Redesigning a minibinder for a Shewanella 2OG-Fe(II) oxygenase

The target is a 2OG-Fe(II) oxygenase from Shewanella, or possibly one domain of it.

Target sequence: MTAHLDLTSDLTSDSELKDLLFADICDRLATHGYVVLHNVLAQSMLQQLLDGITGLAEEDFKAAAIGRQQDQQVVESIRRDKICWLNESVEFAQDYFDWSEELRLAVNRYLYLGLFDQEAMLAYYAPGAFYKRHLDAFRGQTNRKLTSILYLNPDWQTSHGGELLMYEGDETTPFQVVEPRFGTMVIFLSELFPHEVSLSHHDRYSLTSWYRINDGMPGH

Starting binder: MPGEYNISEMTAEEFSELLRRQLRRLLEMDGDYDYDFLDRMSLEELISEYRRFFREHPELFPDYRRR

Predicted complex (target, then binder):
Amino acid sequence: MTAHLDLTSDLTSDSELKDLLFADICDRLATHGYVVLHNVLAQSMLQQLLDGITGLAEEDFKAAAIGRQQDQQVVESIRRDKICWLNESVEFAQDYFDWSEELRLAVNRYLYLGLFDQEAMLAYYAPGAFYKRHLDAFRGQTNRKLTSILYLNPDWQTSHGGELLMYEGDETTPFQVVEPRFGTMVIFLSELFPHEVSLSHHDRYSLTSWYRINDGMPGH
Amino acid sequence: MPGEYNISEMTAEEFSELLRRQLRRLLEMDGDYDYDFLDRMSLEELISEYRRFFREHPELFPDYRRR
């Protein structure tokens, strides 16, 4: 008896039941501030992303910076990933952007967060790369409210490292450790959880979206 | 409930509990707090009720048509 496996496919592809998934994501965000999702995205979407990544040149990835706006710097003692910014015109990511727009609309409807748009990027960690503990949104210093990270690494093994370690406040023990396995997604409120990427021993790719509010923060 | 969610391993009872939870929320949003009847519904009946809500009460859902 495997009828519930057919229902699993319906949750990823059926528009009416896909809302059930988004509503549950929103409940978990309201309750815990985060959720780790496995096998919730269509395999065709994941394969398109992976094929698109393999078609990118090494020069499309640039050393990642820390800081804001004109204060941005590359500091390799803190982070060593390289990034490639995406937008909605990128063909291989079109199904992802469609899904992420539905998430934005659901989060706004169910949680009233007022998410206005997103920034999206591919992150690449070569062997030896890491990202020290940081917070995506310091309260009052950024317009990022929701973070999602989609992992795109087939055949990932525990020995490869490259784990996302999520913390509460100043705690030294992570409450959640996420291996960057193909099709795993982490979603969290950007202000809540310091996190880091442990040393990676293998080529590691992720797709990060930062959903932003239009809060009218003064520019310079 | 843990902060992890794996749809491919969800049982029929887990699907039913998910549907009951979301249907209670929808009924409350629609002003109806008498939802004990959901406990007597089969999984197939719960799915049909969710689909009915989605079609008949679109104002309770995100407007996914905005693309």

The structures and binding effects here, however plausible, are computed predictions rather than measurements.

The first candidate makes the replacements E4D+F61P in the starting binder, our initial baseline. Both sit in loops: E4 rests on target V36 and hydrogen-bonds to target H38, while F61 lies against target D19. With E4D+F61P, predicted binding weakens sharply. No reliable bound structure emerges. Aspartate may be too short to reach H38, or proline may distort its loop.

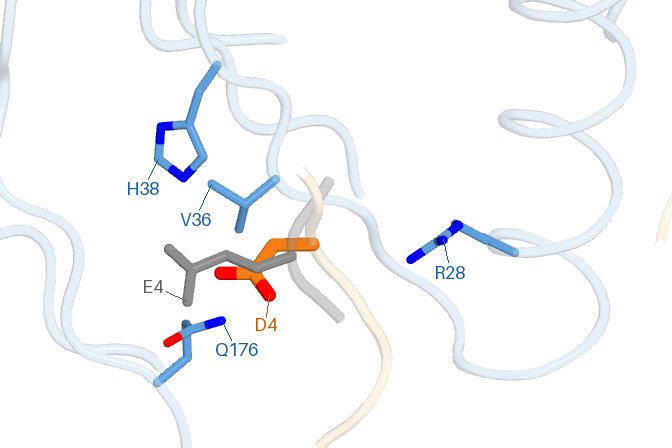
E4D beside target R28, V36, H38 and Q176, with the old side chain gray, the new one orange and target residues blue. Only one of the repeated predictions is pictured each time, with dashes for its possible hydrogen bonds; a bond that most other predictions lack is treated as absent in the text.

Next is F54Y+Y64Q. In the binder's third helix, F54 touches target E16 and D19. Loop residue Y64 hydrogen-bonds to target D19 and lies against target F22, E102 and A106. Applied to the baseline, the pair strongly disfavors modelled binding. The binder cannot be placed with confidence, perhaps because glutamine lacks the broad ring of Y64.

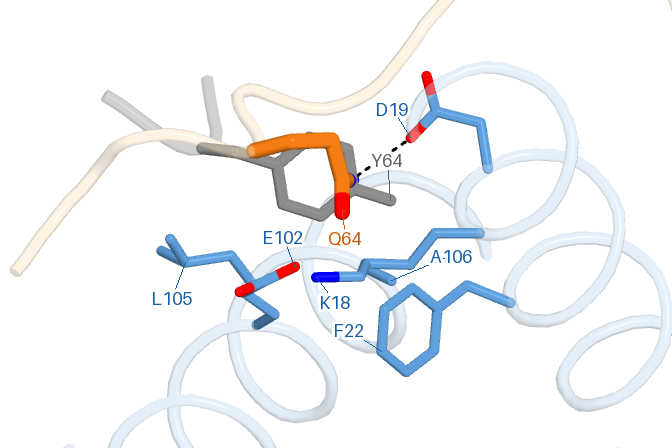
Y64Q among target D19, F22, E102 and A106.

E4Q+F61D revisits the glutamate on target V36 and H38 and the phenylalanine on target D19. With these replacements, affinity is expected to decrease steeply. The complex is too uncertain to interpret, though an aspartate beside target D19 could bring two negative charges together.

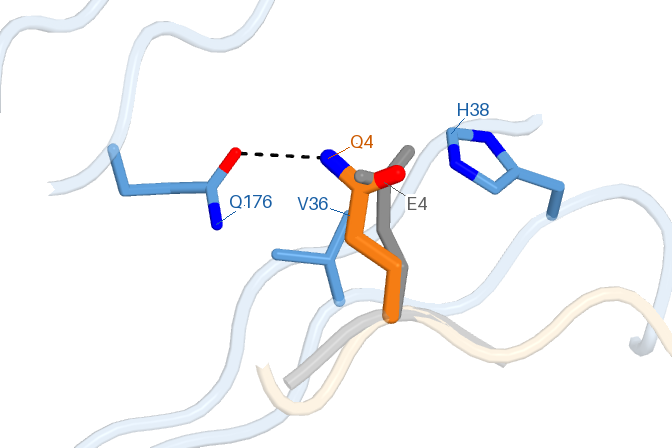
E4Q near target V36, H38 and Q176.

In E59A+F61V, the same ring on target D19 is replaced along with loop residue E59, whose backbone hydrogen-bonds to target R109. Set against the baseline, this candidate's predicted binding is far inferior. A59 has no stable contact and V61 only grazes R109, which now bonds to the backbone of binder L60. Valine may be too small to stand in for the ring.

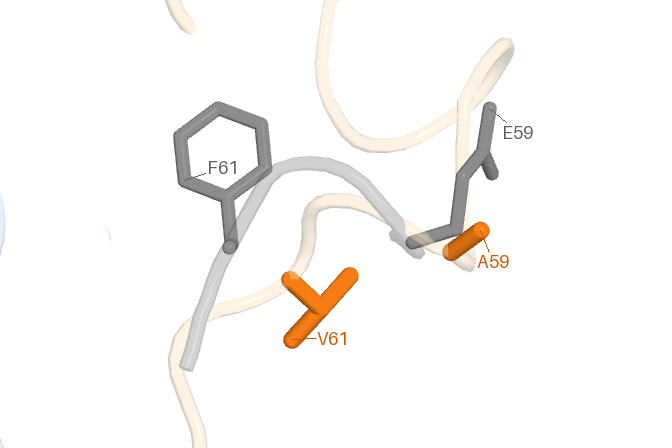
F61V and E59A, with the old binder overlaid on the new pose and no target residue close enough to draw.

R51Y+L60V changes a third-helix arginine that forms salt bridges with target D14 and E16, plus a loop leucine that skims target R109 and Y110. For computed binding, the pair is very harmful. Y51 hydrogen-bonds to target D14 and touches target E16 and L17, while V60 remains peripheral. Losing a positive charge beside this acidic patch is a likely cost.

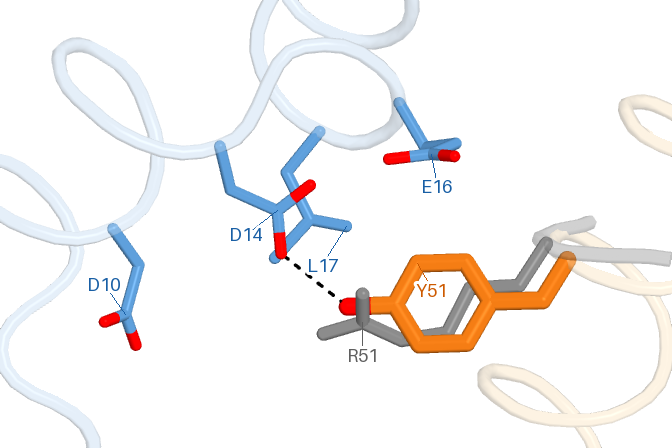
R51Y facing target D10, D14, E16 and L17.

Y50F+F54N alters two rings on the third helix. Y50 lies on target L20 and hydrogen-bonds to its backbone and to target D19, while F54 covers target E16 and D19. Predicted affinity afterward stands far below the baseline's. F50 touches D19 and L20 without the hydrogen bonds, and N54 bonds to D19 but gives up the ring's packing. Either loss could be responsible.

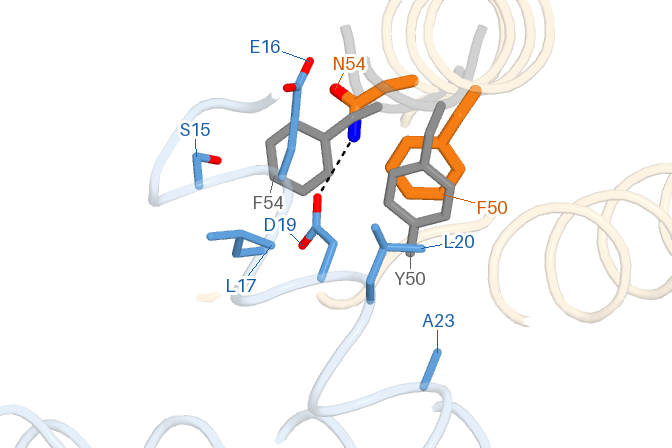
Y50F and F54N alongside target E16, D19 and L20.

S8D+P62R involves two binder loops. S8 hydrogen-bonds to target N39, and P62 nestles against target L105, A106, R109 and Y110. With S8D+P62R, modelled binding weakens greatly. D8 keeps the bond, but R62 merely brushes R109. Compact, nonpolar proline probably fits this target helix better than a long, charged side chain does.

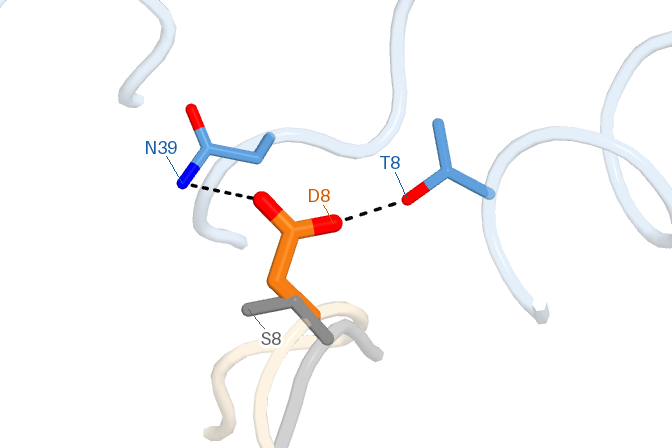
S8D beside target T8 and N39.

G3Y+F61D replaces the ring on target D19 and a loop glycine whose backbone hydrogen-bonds to that of target V36. Applied to the baseline, it heavily disfavors predicted binding. There is no dependable pose to inspect. Tyrosine might crowd the backbone pairing, but F61D has already appeared in a poor candidate and could suffice.

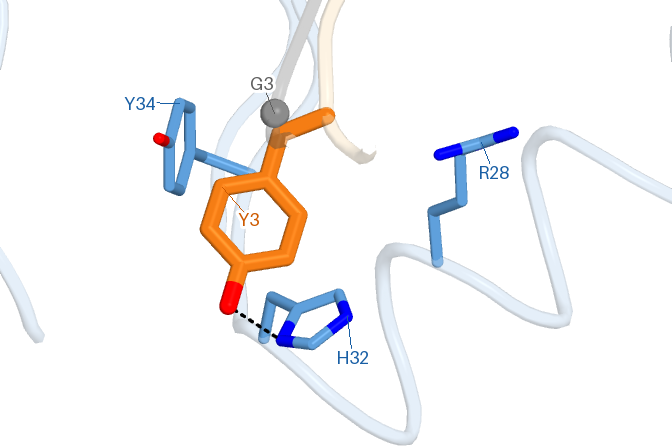
G3Y near target R28, H32 and Y34.

Now consider N6F+Q22L. Loop residue N6 touches target H38 and hydrogen-bonds to target N39. In the first helix, Q22 rests on target L20 and A23 and bonds to target D27. After these replacements, affinity is expected to fall a long way. The binder's placement is unreliable, possibly because neither new side chain can supply the old hydrogen bonds.

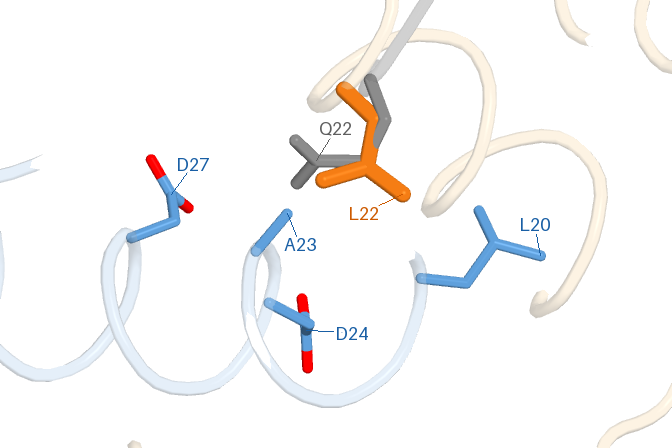
Q22L among target L20, A23, D24 and D27.

F15Y+P62D changes a first-helix ring that touches target L7 and L11, together with the proline on target L105, A106, R109 and Y110. Compared with the baseline, its computed binding is much poorer. Y15 retains both leucine contacts, whereas D62 hardly reaches R109. Suspicion again falls on losing the proline's snug fit.

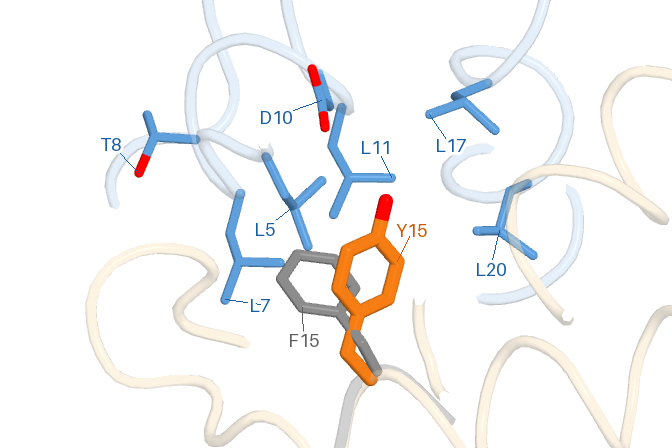
F15Y with target L7, L11, L17 and L20.

In I7N+F54L, the outgoing loop isoleucine sits among target L11, L21 and V40, and the phenylalanine lies on target E16 and D19. For predicted binding, the change is severely damaging. No trustworthy complex results. Polar asparagine would plausibly be a poor match for three hydrophobic neighbors, although removing the ring may also matter.

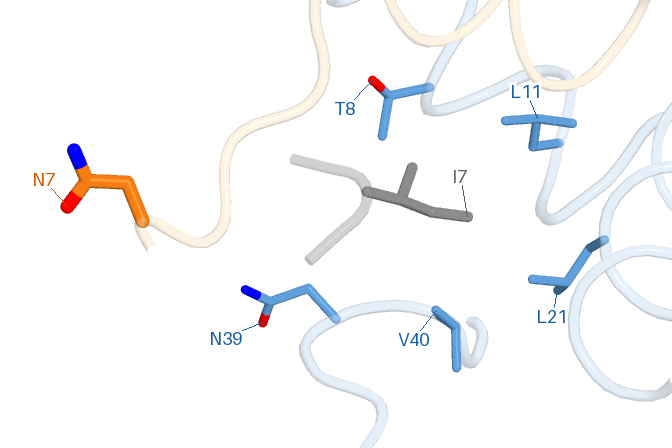
I7N overlaid on the earlier design's pose, near target L11, L21 and V40.

F54S+D63V replaces that same ring on target E16 and D19, plus a loop aspartate that just reaches target L105. Modelled affinity ends up far below the baseline's. V63 stays marginal and S54 makes no lasting contact, which points toward lost ring packing. Farther away, binder G3 also loses its backbone bond to target V36.

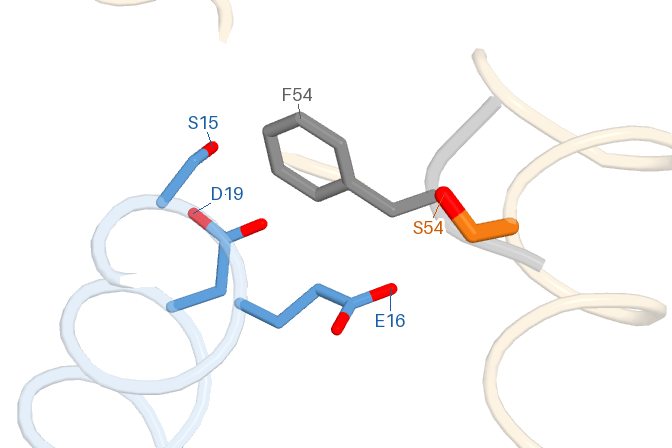
F54S opposite target S15, E16 and D19.

G3P+R51K returns to the glycine paired with the backbone of target V36 and the arginine bridging target D14 and E16. With G3P+R51K, predicted binding improves, and this candidate becomes the baseline. P3 keeps the backbone bond and adds packing against target H32 and Y34. K51 keeps a salt bridge to target D14 and touches target E16 and L17. Proline may stiffen the loop in a useful shape while lysine preserves the positive charge, but their contributions cannot be separated.

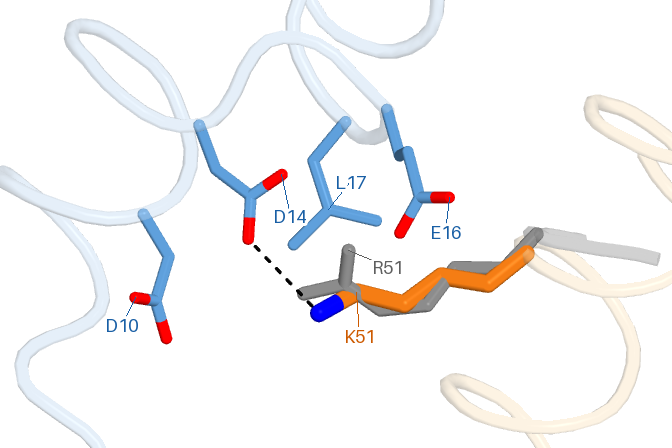
R51K facing target D10, D14, E16 and L17.

On this baseline comes R21Y+Y50A. First-helix R21 forms salt bridges with target D24 and D27, close to the like charge of target R28. Y50 touches target L17 and L20 and hydrogen-bonds to target D19 and the L20 backbone. Applied here, the pair strongly disfavors computed binding. Y21 offers only a hydrogen bond to D27, and A50 has no consistent contact. Lost charge pairing and lost bulk probably both hurt.

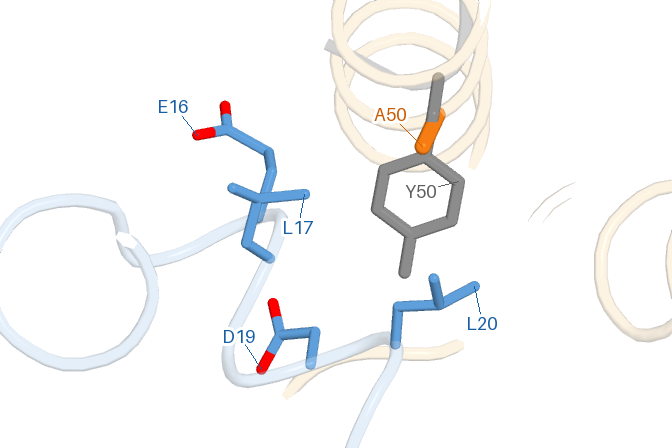
Y50A beside target E16, L17, D19 and L20.

M1H+Y50V replaces the same tyrosine and the binder's first residue, which touches target D27 and R28 and bonds through its backbone to target H32. Given these replacements, affinity is expected to decrease. H1 keeps only the backbone bond. V50 still touches target L17 and L20, but binder F15 and L19 lose contact with that L20, suggesting a looser fit around it.

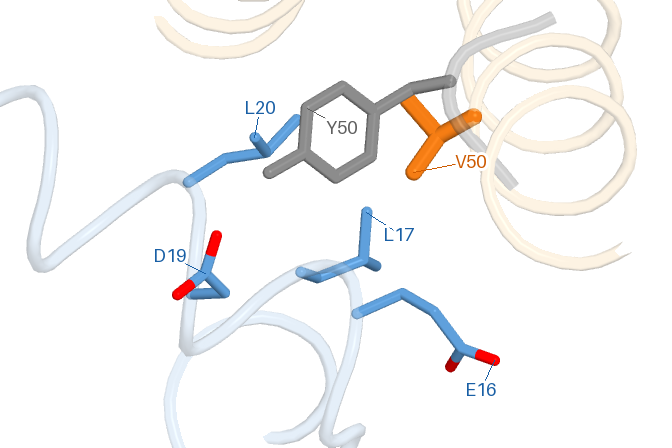
Y50V beside target E16, L17, D19 and L20.

M10L+Y50F changes a loop methionine that grazes target L7 and L11, along with the tyrosine on target L17, D19 and L20. Set against the baseline, its predicted binding is superior, so both replacements are carried forward. L10 has no persistent target contact, while F50 lies against target E16, D19 and L20. The tyrosine's hydroxyl seems dispensable when the ring remains. That makes F54N the likelier culprit in Y50F+F54N, although the baseline has changed and M10L may contribute here.

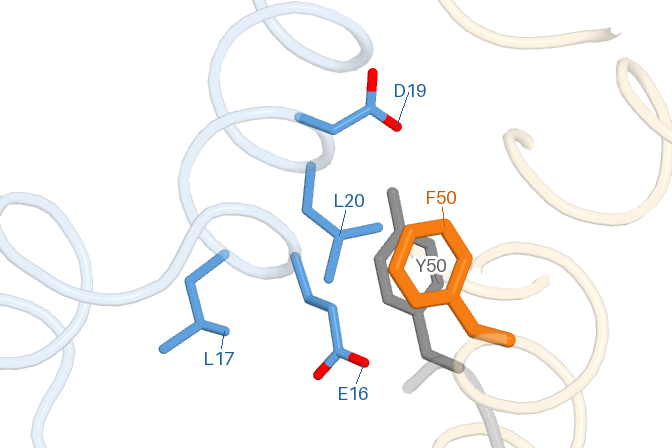
Y50F beside target E16, L17, D19 and L20.

L18V+D63T replaces a first-helix leucine resting on target L20 and D24, and the loop aspartate at the edge of target L105. Predicted affinity afterward stands below the baseline's. V18 keeps both partners, and T63 gains a hydrogen bond to target D19 and contact with target E102. Elsewhere, binder Q22 trades bonds to target D19 and Y110 for one to target D27. These contacts give no clear explanation, though valine's weaker preference for helices may play a part.

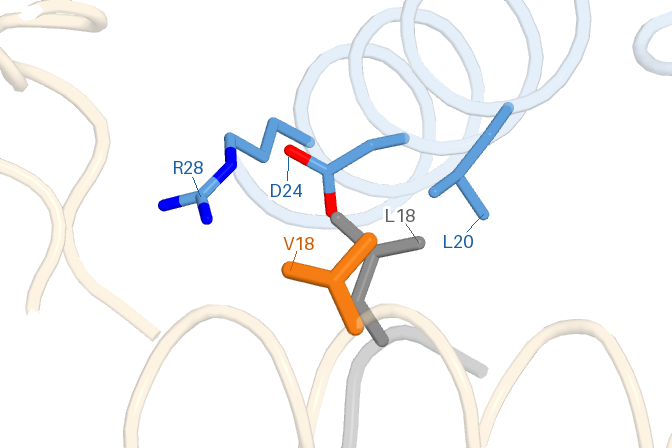
L18V near target L20, D24 and R28.

The best design overall carries G3P+M10L+Y50F+R51K. It is predicted to bind far better than the starting binder, and its interface is modelled with confidence.

Final binder: MPPEYNISELTAEEFSELLRRQLRRLLEMDGDYDYDFLDRMSLEELISEFKRFFREHPELFPDYRRR

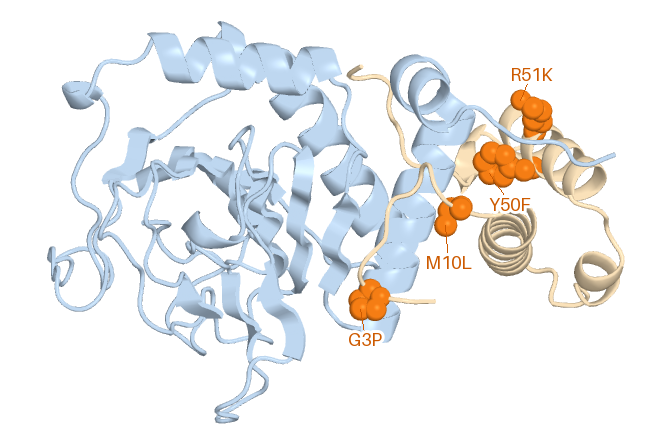
The whole final complex, with the target pale blue, the binder pale orange and side chains that differ from the start as orange spheres.

What does this target want from a binder? Because every replacement comes with a partner, lessons about single positions are inferences. The predictions favor an opening loop whose backbone pairs with target V36 and H38 through binder P3 and Y5, supported by a hydrogen-bonding glutamate at position 4 and a hydrophobic residue at 7. They favor nonpolar side chains around target L20, supplied by binder F15, L18, L19 and F50, and a polar glutamine nearby at 22. Positive charge suits binder position 21, facing target D24 and D27, and position 51, facing target D14 and E16. Toward the binder's other end, the preference is for phenylalanines at 54 and 61, along target E16 and D19, a tyrosine at 64 that bonds to D19, and a proline at 62 against the target helix from L105 to Y110.

The predictions argue against shrinking the binder's rings at 50, 54, 61 or 64, putting charge at 61 or 62, or removing it at 21 or 51. They favor modest changes that preserve the backbone pairing, the ring packing and the positive charges facing the target's acidic helix.